Nanobody variants against rubrerythrin from Peptococcus

Rubrerythrin target, possibly a single domain of the protein: MLQDFEQVLCRGLVDELKSAEAFIAMAQEISAFDIKIRFISYAQEELSHANFLAGMLGRQVPDFNCRAIHRPPDFSEGIMAFMVTYLAEEEAAVFYYETLLHMVDSEAEKLILKRIRDEEAAHYEDILEIVQSHADELMEADHA

Starting nanobody, numbered sequentially along the chain: EVQLVESGGGLVQAGGSLRLSCVASGITYFDLAKAWYRQPPGNERDWVATILRGPPFYADSVKGRFTVSRDNAKNTLYLQMNSLEPEDTATYYCWDVLSRIWGQGTLVTVSS

This is the structural model for those sequences.
């Protein structure tokens, strides 16, 4: 039965599209050019992940529909607060792909899923560094 | 809202057995993908097993010793651990793949 695997793939596809939207939105808000370029690159990676998952899902269910209620990124508490919350989403993506790669038989698919997992881990580490650097800057400003 | 609560951890001698439970609440479709992970002291979380409606998957290090199962009527996931080794010492977590929710963990200590 394909229902479990379909739902796992579908959840991932929806989350990757939301992640691409989040990186685009963060890139629009951030003035630091080097960070903006990195987030644009991460949005491209998330779309590539979505495309791969969509391909896997389409082979299982040709007429699939993974629609979800659209909720745009919410920066009302500030972009740093959003980034802190978003760390949990990146960490969840790492474990999602770790779990998923054990559910496929194809060695080619396993290699791609391992690469995607590693890309999500890199996103986590980079966002964590940005959040920590912002906190450090605030502490330095208080002493100045 | 999904919540997962692990239990059944404790101190056990090498070669012994232990059964962990993970009780789920707020899940509409409990019988979908669930996983066990473990975090040894001072290390990262490692994948242990995944259960679907089909046959489960196991990490090589636990294959033949651990068995994952579930009782859909009780919304409970189980991990039966046999022939325990000191290297199995870790906090064990259940993970709901679809909601991406972790339990709080249960500590298993295997003494030599």
């Amino acid at each position: 039965m394909l229902q479990d695997f379909e739902q796992v793939l579908c959840r991932g596809l929806v989350d990757e599209l939301k992640s691409a939207e989040a990186f685009i939105a963060m890139a629009q808000e951030i003035s630091a050019f080097d960070i903006k370029i990195r987030f644009i690159s991460y949005a491209q990676e998330e779309l590539s992940h979505a495309n791969f998952l969509a391909g896997m899902l389409g082979r299982q269910v040709p007429d699939f529909n993974c629609r979800a209620i659209h909720r745009p990124p919410d920066f009302s508490e500030g972009i740093m607060a959003f980034m802190v919350t978003y760390l949990a989403e990146e960490e969840a993506a790492v474990f999602y792909y770790e779990t998923l790669l054990h559910m496929v038989d194809s060695e080619a698919e396993k290699l791609i899923l391992k690469r995607i997992r590693d890309e999500e881990a890199a996103h986590y580490e980079d966002i964590l560094e940005i959040v920590q650097s912002h906190a450090d800057e605030l502490m330095e400003a208080d002493h100045a | 809202e999904v919540q997962l609560v692990e239990s059944g951890g404790g101190l056990v001698q090498a070669g012994g057995s232990l059964r962990l439970s993970c009780v789920a609440s707020g899940i509409t479709y409990f019988d979908l993908a669930k996983a066990w992970y473990r975090q040894p002291p001072g290390n990262e979380r490692d994948w242990v097993a995944t259960i679907l409606r089909g046959p489960p998957f196991y990490a090589d290090s636990v294959k033949g010793r651990f068995t994952v199962s579930r009782d859909n009527a009780k919304n409970t996931l189980y991990l039966q651990m046999n022939s325990l080794e000191p290297e199995d010492t870790a906090t064990y977590y259940c993970w709901d793949v679809l909601s991406r929710i972790w339990g709080q963990g249960t500590l298993v200590t295997v003494s030599s």

All structures and binding changes here came from a computer model's predictions, and none was measured.

Variant 1. The swap was S to R at position 99, in the binder's CDR3, where the serine only grazed the target's R11. The predicted consequence for complex formation was a large loss, and the starting design remained the parent. The model could not place this variant with confidence. A likely reason was repulsion, since the swap added a positive charge near both the target's R11 and the binder's own R100.

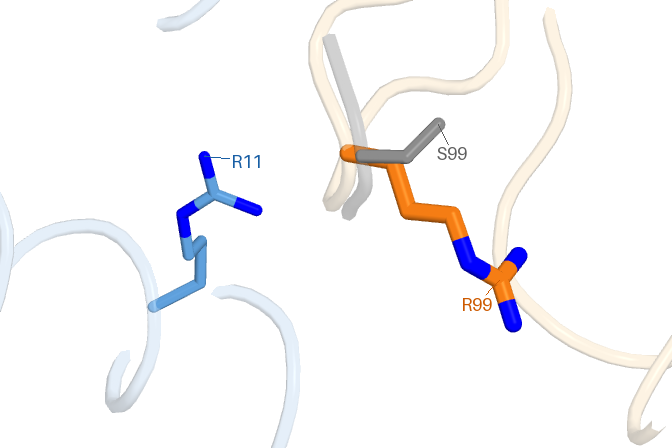
S to R at position 99 near the target's R11, laid onto the parent's pose, with the old side chain gray, the new one orange and target residues blue. Here and below, any dashes link polar atoms that lie close in one sampled model; some don't hold up in repeat predictions, and the text doesn't count them.

Variant 2. Two swaps came together: A to T at position 33 in CDR1 and L to I at position 52 in CDR2. The alanine had brushed the target's D4 and V8, and the leucine had rested against its M103. Against the parent, the pair was predicted to be far worse, and both were dropped. No reliable pose emerged. Both new side chains branch close to the backbone and may have crowded their sites, but neither could be blamed individually.

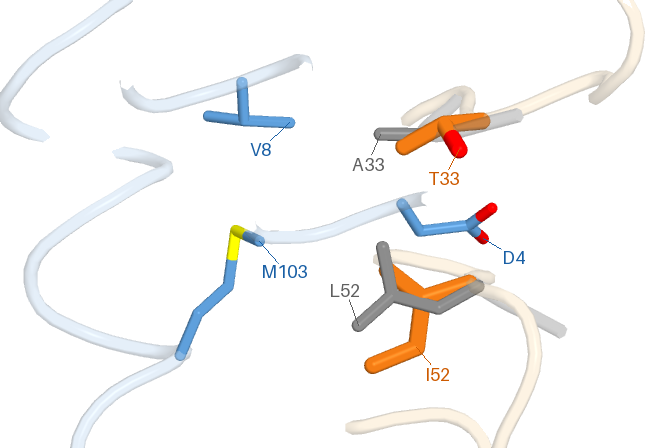
A to T at position 33 and L to I at position 52, laid onto the parent's pose, with the target's D4, V8 and M103.

Variant 3. The swap was S to D at position 99, again replacing the serine at the fringe of the target's R11. Per the model, binding moved upward, and this variant became the parent. The aspartate still made only glancing contact with R11, with no salt bridge. Since arginine here had done the opposite, the likeliest explanation was a favorable charge effect, which can act without close packing.

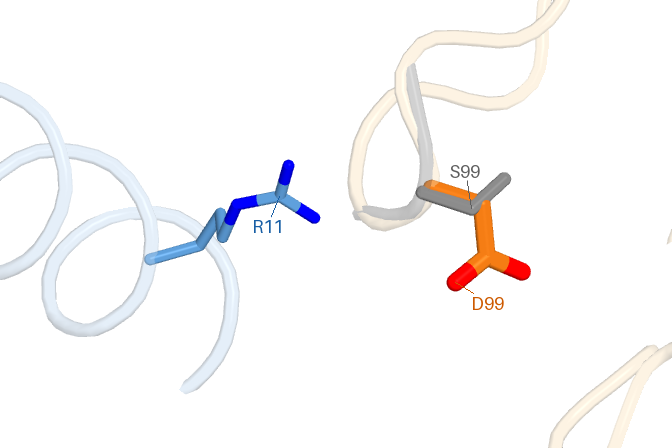
S to D at position 99, with the target's R11.

Variant 4. This variant combined A to Y at position 33 with R to L at position 100, in CDR3. The alanine had lightly touched the target's D4 and V8. The arginine had lain against the target's D15, A92 and Y96 and formed a salt bridge with D15, despite the like charge of R11 nearby. The predicted result was a large loss, so the parent stayed.

The tyrosine hydrogen-bonded to the target's D4 and Q7 and packed against them and V8, while the binder's L32 lost D4. The leucine packed on the target's R11, A92 and Y96 but gave up the salt bridge. The binder's W95 and V97 also gained contact with the target's T99. Crowding at 33 or the missing charge pair could have outweighed these additions, and this variant alone could not separate the two.

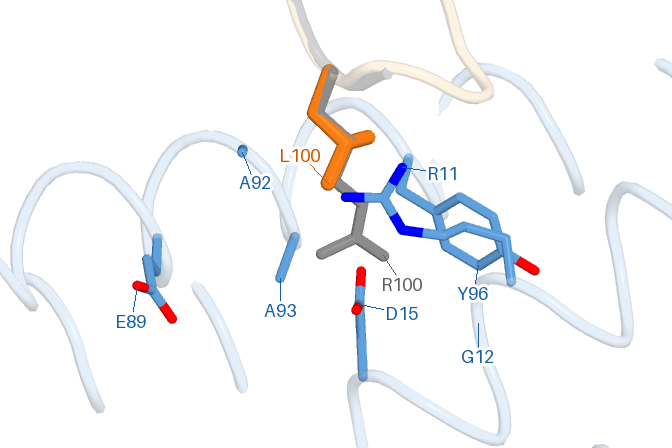
R to L at position 100, with the target's R11, G12, D15, E89, A92, A93 and Y96.

Variant 5. The swap was D to W at position 99, where the aspartate sat just within reach of the target's R11. Compared with the parent, the variant was computed to be worse, and D99 was kept. The tryptophan, for all its size, also only skimmed R11. It removed the negative charge without adding packing, which supported the idea that charge mattered more than bulk here.

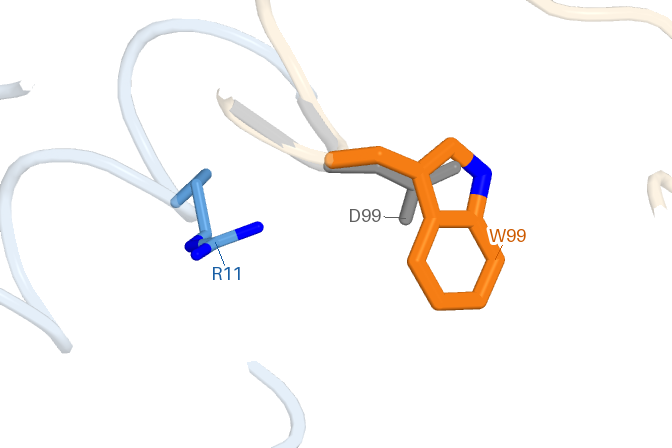
D to W at position 99, with the target's R11.

Variant 6. A to Y at position 33 was tried alone, replacing the alanine that brushed the target's D4 and V8. Modelled binding moved downward, and the swap was discarded. The tyrosine hydrogen-bonded to and packed against the target's D4 and Q7. However, the binder's L32 lost the target's D4, its T50 lost M103, and its V97 lost Y96, suggesting that the ring disturbed the fit of its neighbors. The drop was smaller than in variant 4, which implied that removing R100 had carried a further cost there.

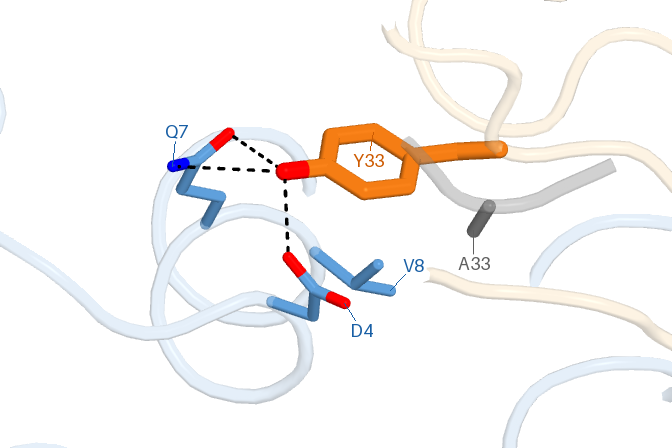
A to Y at position 33, with the target's D4, Q7 and V8.

Variant 7. The swap was D to K at position 31 in CDR1, where the aspartate had only marginal contact with the target's D4. It made no clear difference to predicted complex formation, and the parent was retained. The lysine held no lasting contact with the target. Reversing a charge near D4 might have seemed helpful, but this side chain was probably too exposed to matter.

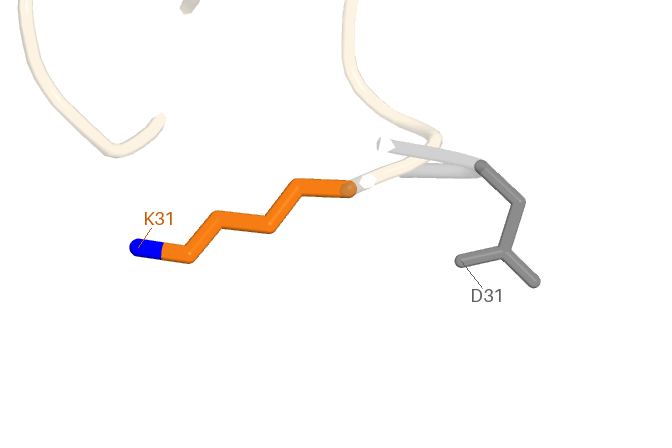
D to K at position 31, with no target residue close enough to be drawn.

Variant 8. The swap was L to K at position 52, where the parent's leucine packed against the target's D4 and M103. The model rated the variant better than the parent, and it became the new parent. The lysine touched both residues only lightly, while the binder's W95 gained a hydrogen bond to the target's T99 and its V97 packed on that same threonine. A flexible, positive side chain near the acidic D4 may have let the binder settle more comfortably. No salt bridge appeared, though, and the T99 contacts had also formed in variant 4, so the contacts did not fully explain the gain.

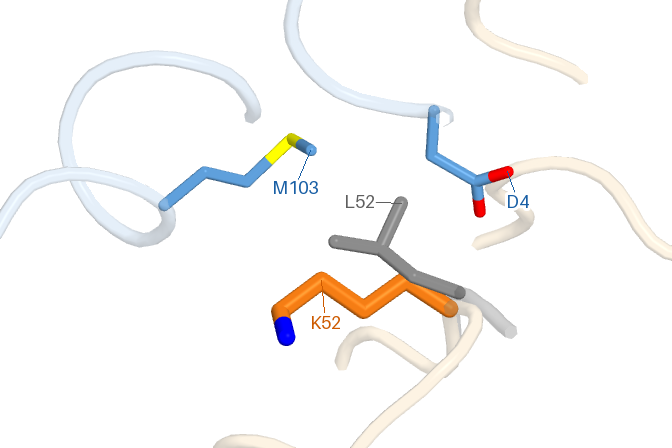
L to K at position 52, with the target's D4 and M103.

Variant 9. The swap was D to N at position 31, neutralizing the aspartate that grazed the target's D4. Predicted binding moved neither up nor down to any clear degree, so D31 stayed. The asparagine was just as loosely engaged. The binder's K52 gained packing on the target's M103, while its L32 lost Q7 and its A33 lost a backbone hydrogen bond to D4. With negative, positive and neutral residues all performing alike, position 31 appeared to contribute little.

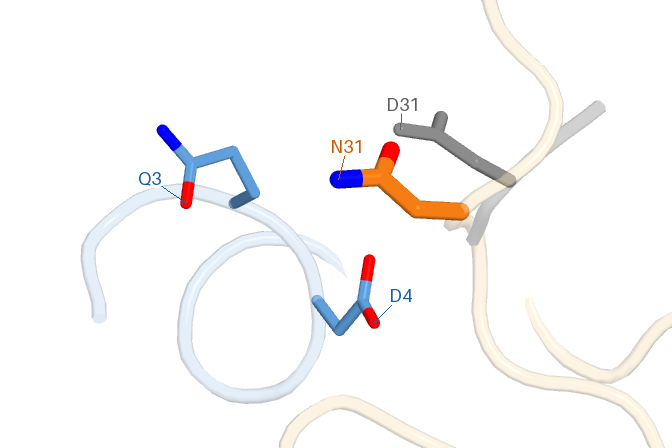
D to N at position 31, with the target's Q3 and D4.

Variant 10. The swap was R to Y at position 53 in CDR2. The arginine packed against the target's D4 and shared a backbone hydrogen bond with it. The predicted effect on the complex was about nil, and the swap was not kept. The tyrosine preserved both interactions. The arginine's salt bridge to D4 in the starting design was already absent from this parent, which probably explained why its charge was dispensable.

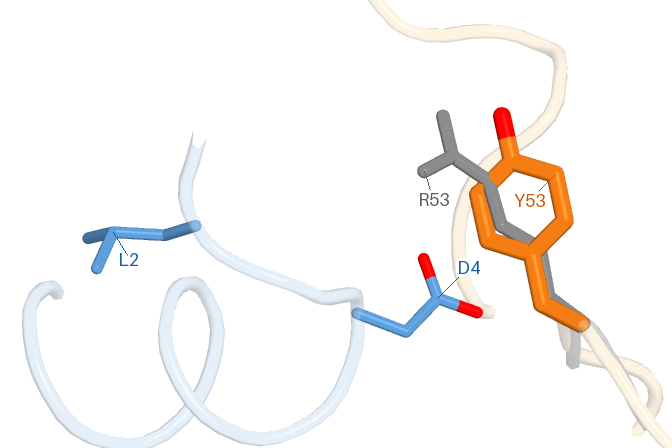
R to Y at position 53, with the target's L2 and D4.

Variant 11. The swap was W to L at position 95 in CDR3. The tryptophan lay against the target's A92 and F95 and hydrogen-bonded to its T99. Set against the parent, the variant was predicted to be worse, and W95 remained. The leucine scarcely reached F95 and T99 and no longer packed on A92. It offered neither the broad ring nor a side-chain hydrogen-bond donor, so hydrophobic character alone seemed insufficient here.

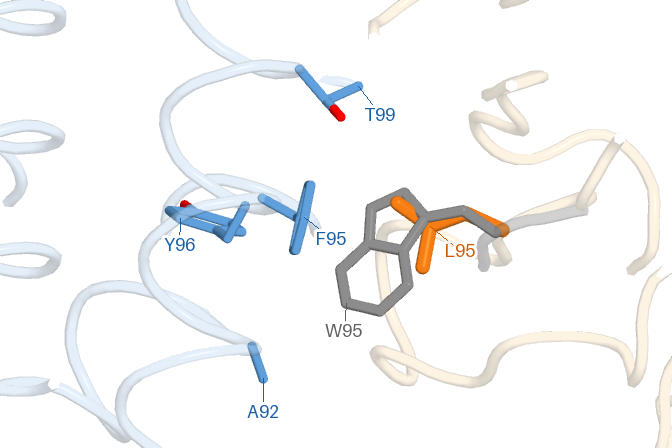
W to L at position 95, with the target's A92, F95, Y96 and T99.

Variant 12. The swap was A to K at position 33. In this parent, the alanine packed on the target's M103 and made a backbone hydrogen bond to its D4. Per the model, binding fell steeply, and the alanine was kept. The lysine formed a salt bridge with the target's D4, hydrogen-bonded to Q7 and packed on D4 and V8. Yet the alanine's own interactions disappeared, and the binder's L32 lost both D4 and Q7. As with tyrosine, a larger residue seemed to win its contacts by displacing its neighbor.

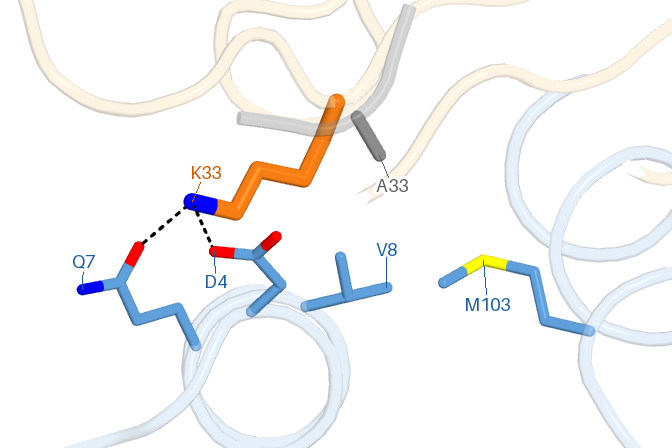
A to K at position 33, with the target's D4, Q7, V8 and M103.

Variant 13. The swap was L to W at position 32 in CDR1, where the leucine rested on the target's D4 and Q7. The model predicted essentially no change in complex formation, and the parent stood. The tryptophan kept Q7 but not D4, while the binder's R53 picked up a hydrogen bond to the target's Q3. This site apparently had room for a large ring, with the gains and losses roughly cancelling.

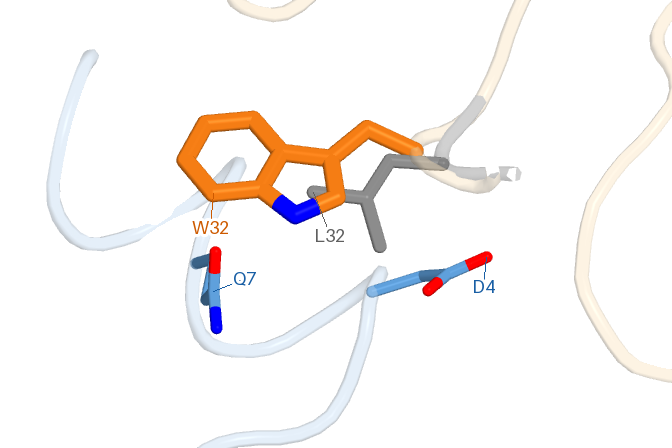
L to W at position 32, with the target's D4 and Q7.

Variant 14. This variant paired P to G at position 55 in CDR2 with L to Y at position 98 in CDR3. The proline had no persistent target contact, while the leucine packed on the target's Q7 and made a backbone hydrogen bond to its R11. The pair was predicted to be better than the parent, and both swaps were carried forward.

The tyrosine kept the leucine's interactions and added packing on R11, a pairing that suits an aromatic ring and an arginine. The glycine stayed clear of the target, but the binder's nearby K52 gained packing on the target's M103. Either the new ring or a more flexible CDR2 could have helped, and neither swap was tested alone.

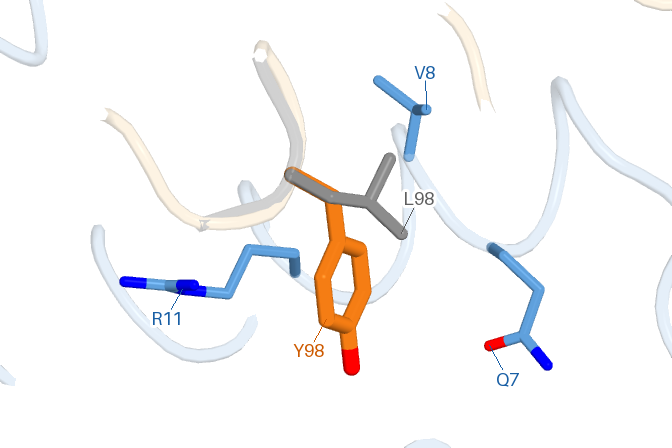
L to Y at position 98, with the target's Q7, V8 and R11.

Variant 15. R to Y at position 53 was tried on the new parent, whose arginine still packed on the target's D4 and shared a backbone hydrogen bond with it. Modelled binding stayed about level, and R53 was retained. The tyrosine again reproduced both interactions, suggesting that backbone placement mattered more than the choice between these side chains.

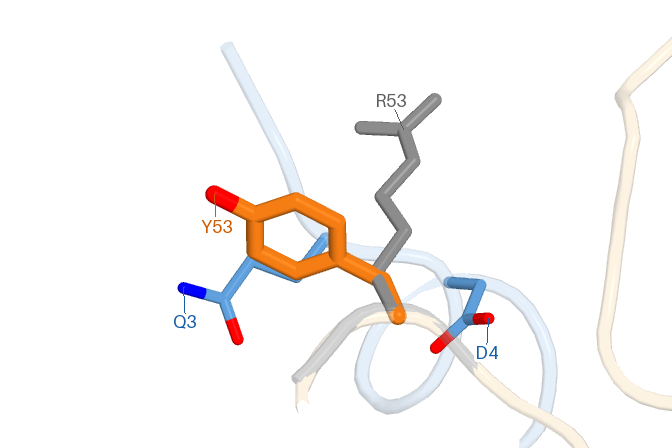
R to Y at position 53, with the target's Q3 and D4.

The best design overall was variant 14, which carried L to K at position 52, P to G at position 55, L to Y at position 98 and S to D at position 99. It was predicted to bind far better than the starting nanobody, with a confidently modelled interface.

Final sequence: EVQLVESGGGLVQAGGSLRLSCVASGITYFDLAKAWYRQPPGNERDWVATIKRGGPFYADSVKGRFTVSRDNAKNTLYLQMNSLEPEDTATYYCWDVYDRIWGQGTLVTVSS

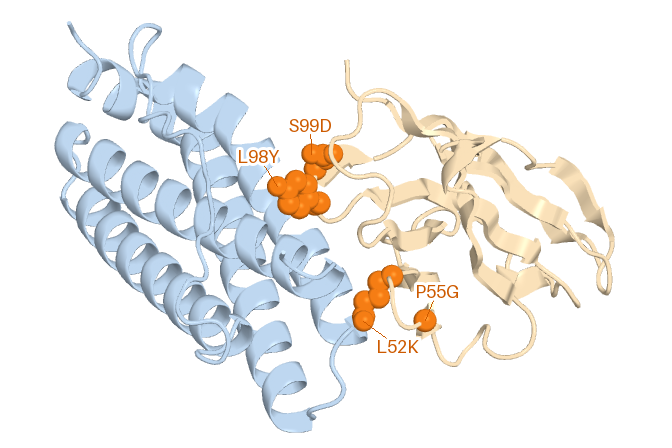
The whole final complex, with the target pale blue, the binder pale orange and the side chains that differ from the start as orange spheres.

The predictions favored a binder that covered the target's helical face with both CDR and framework residues. The target's F95 was met by the binder's Y37, R45, W95 and W102, and its T99 hydrogen-bonded with Y37 and W95. The binder's W47 lay on the target's H102, while its A33, T50, K52 and F57 gathered around M103. Of the residues covering F95, only W95 was varied, and its large, hydrogen-bonding ring was preferred to leucine.

Around the target's R11 and D15, the model favored aspartate at binder position 99 and, less directly, arginine at 100 for the salt bridge to D15. Tyrosine at 98 fitted against R11, although it shared its credit with glycine at 55. Near the target's D4 and Q7, the predictions favored a small alanine at 33 and lysine over leucine at 52, while positions 31, 32 and 53 tolerated the swaps tried without benefit. The changes to avoid were a positive charge or a bulky neutral ring at 99, a smaller side chain at 95, and a large residue at 33, even one that made hydrogen bonds or a salt bridge of its own.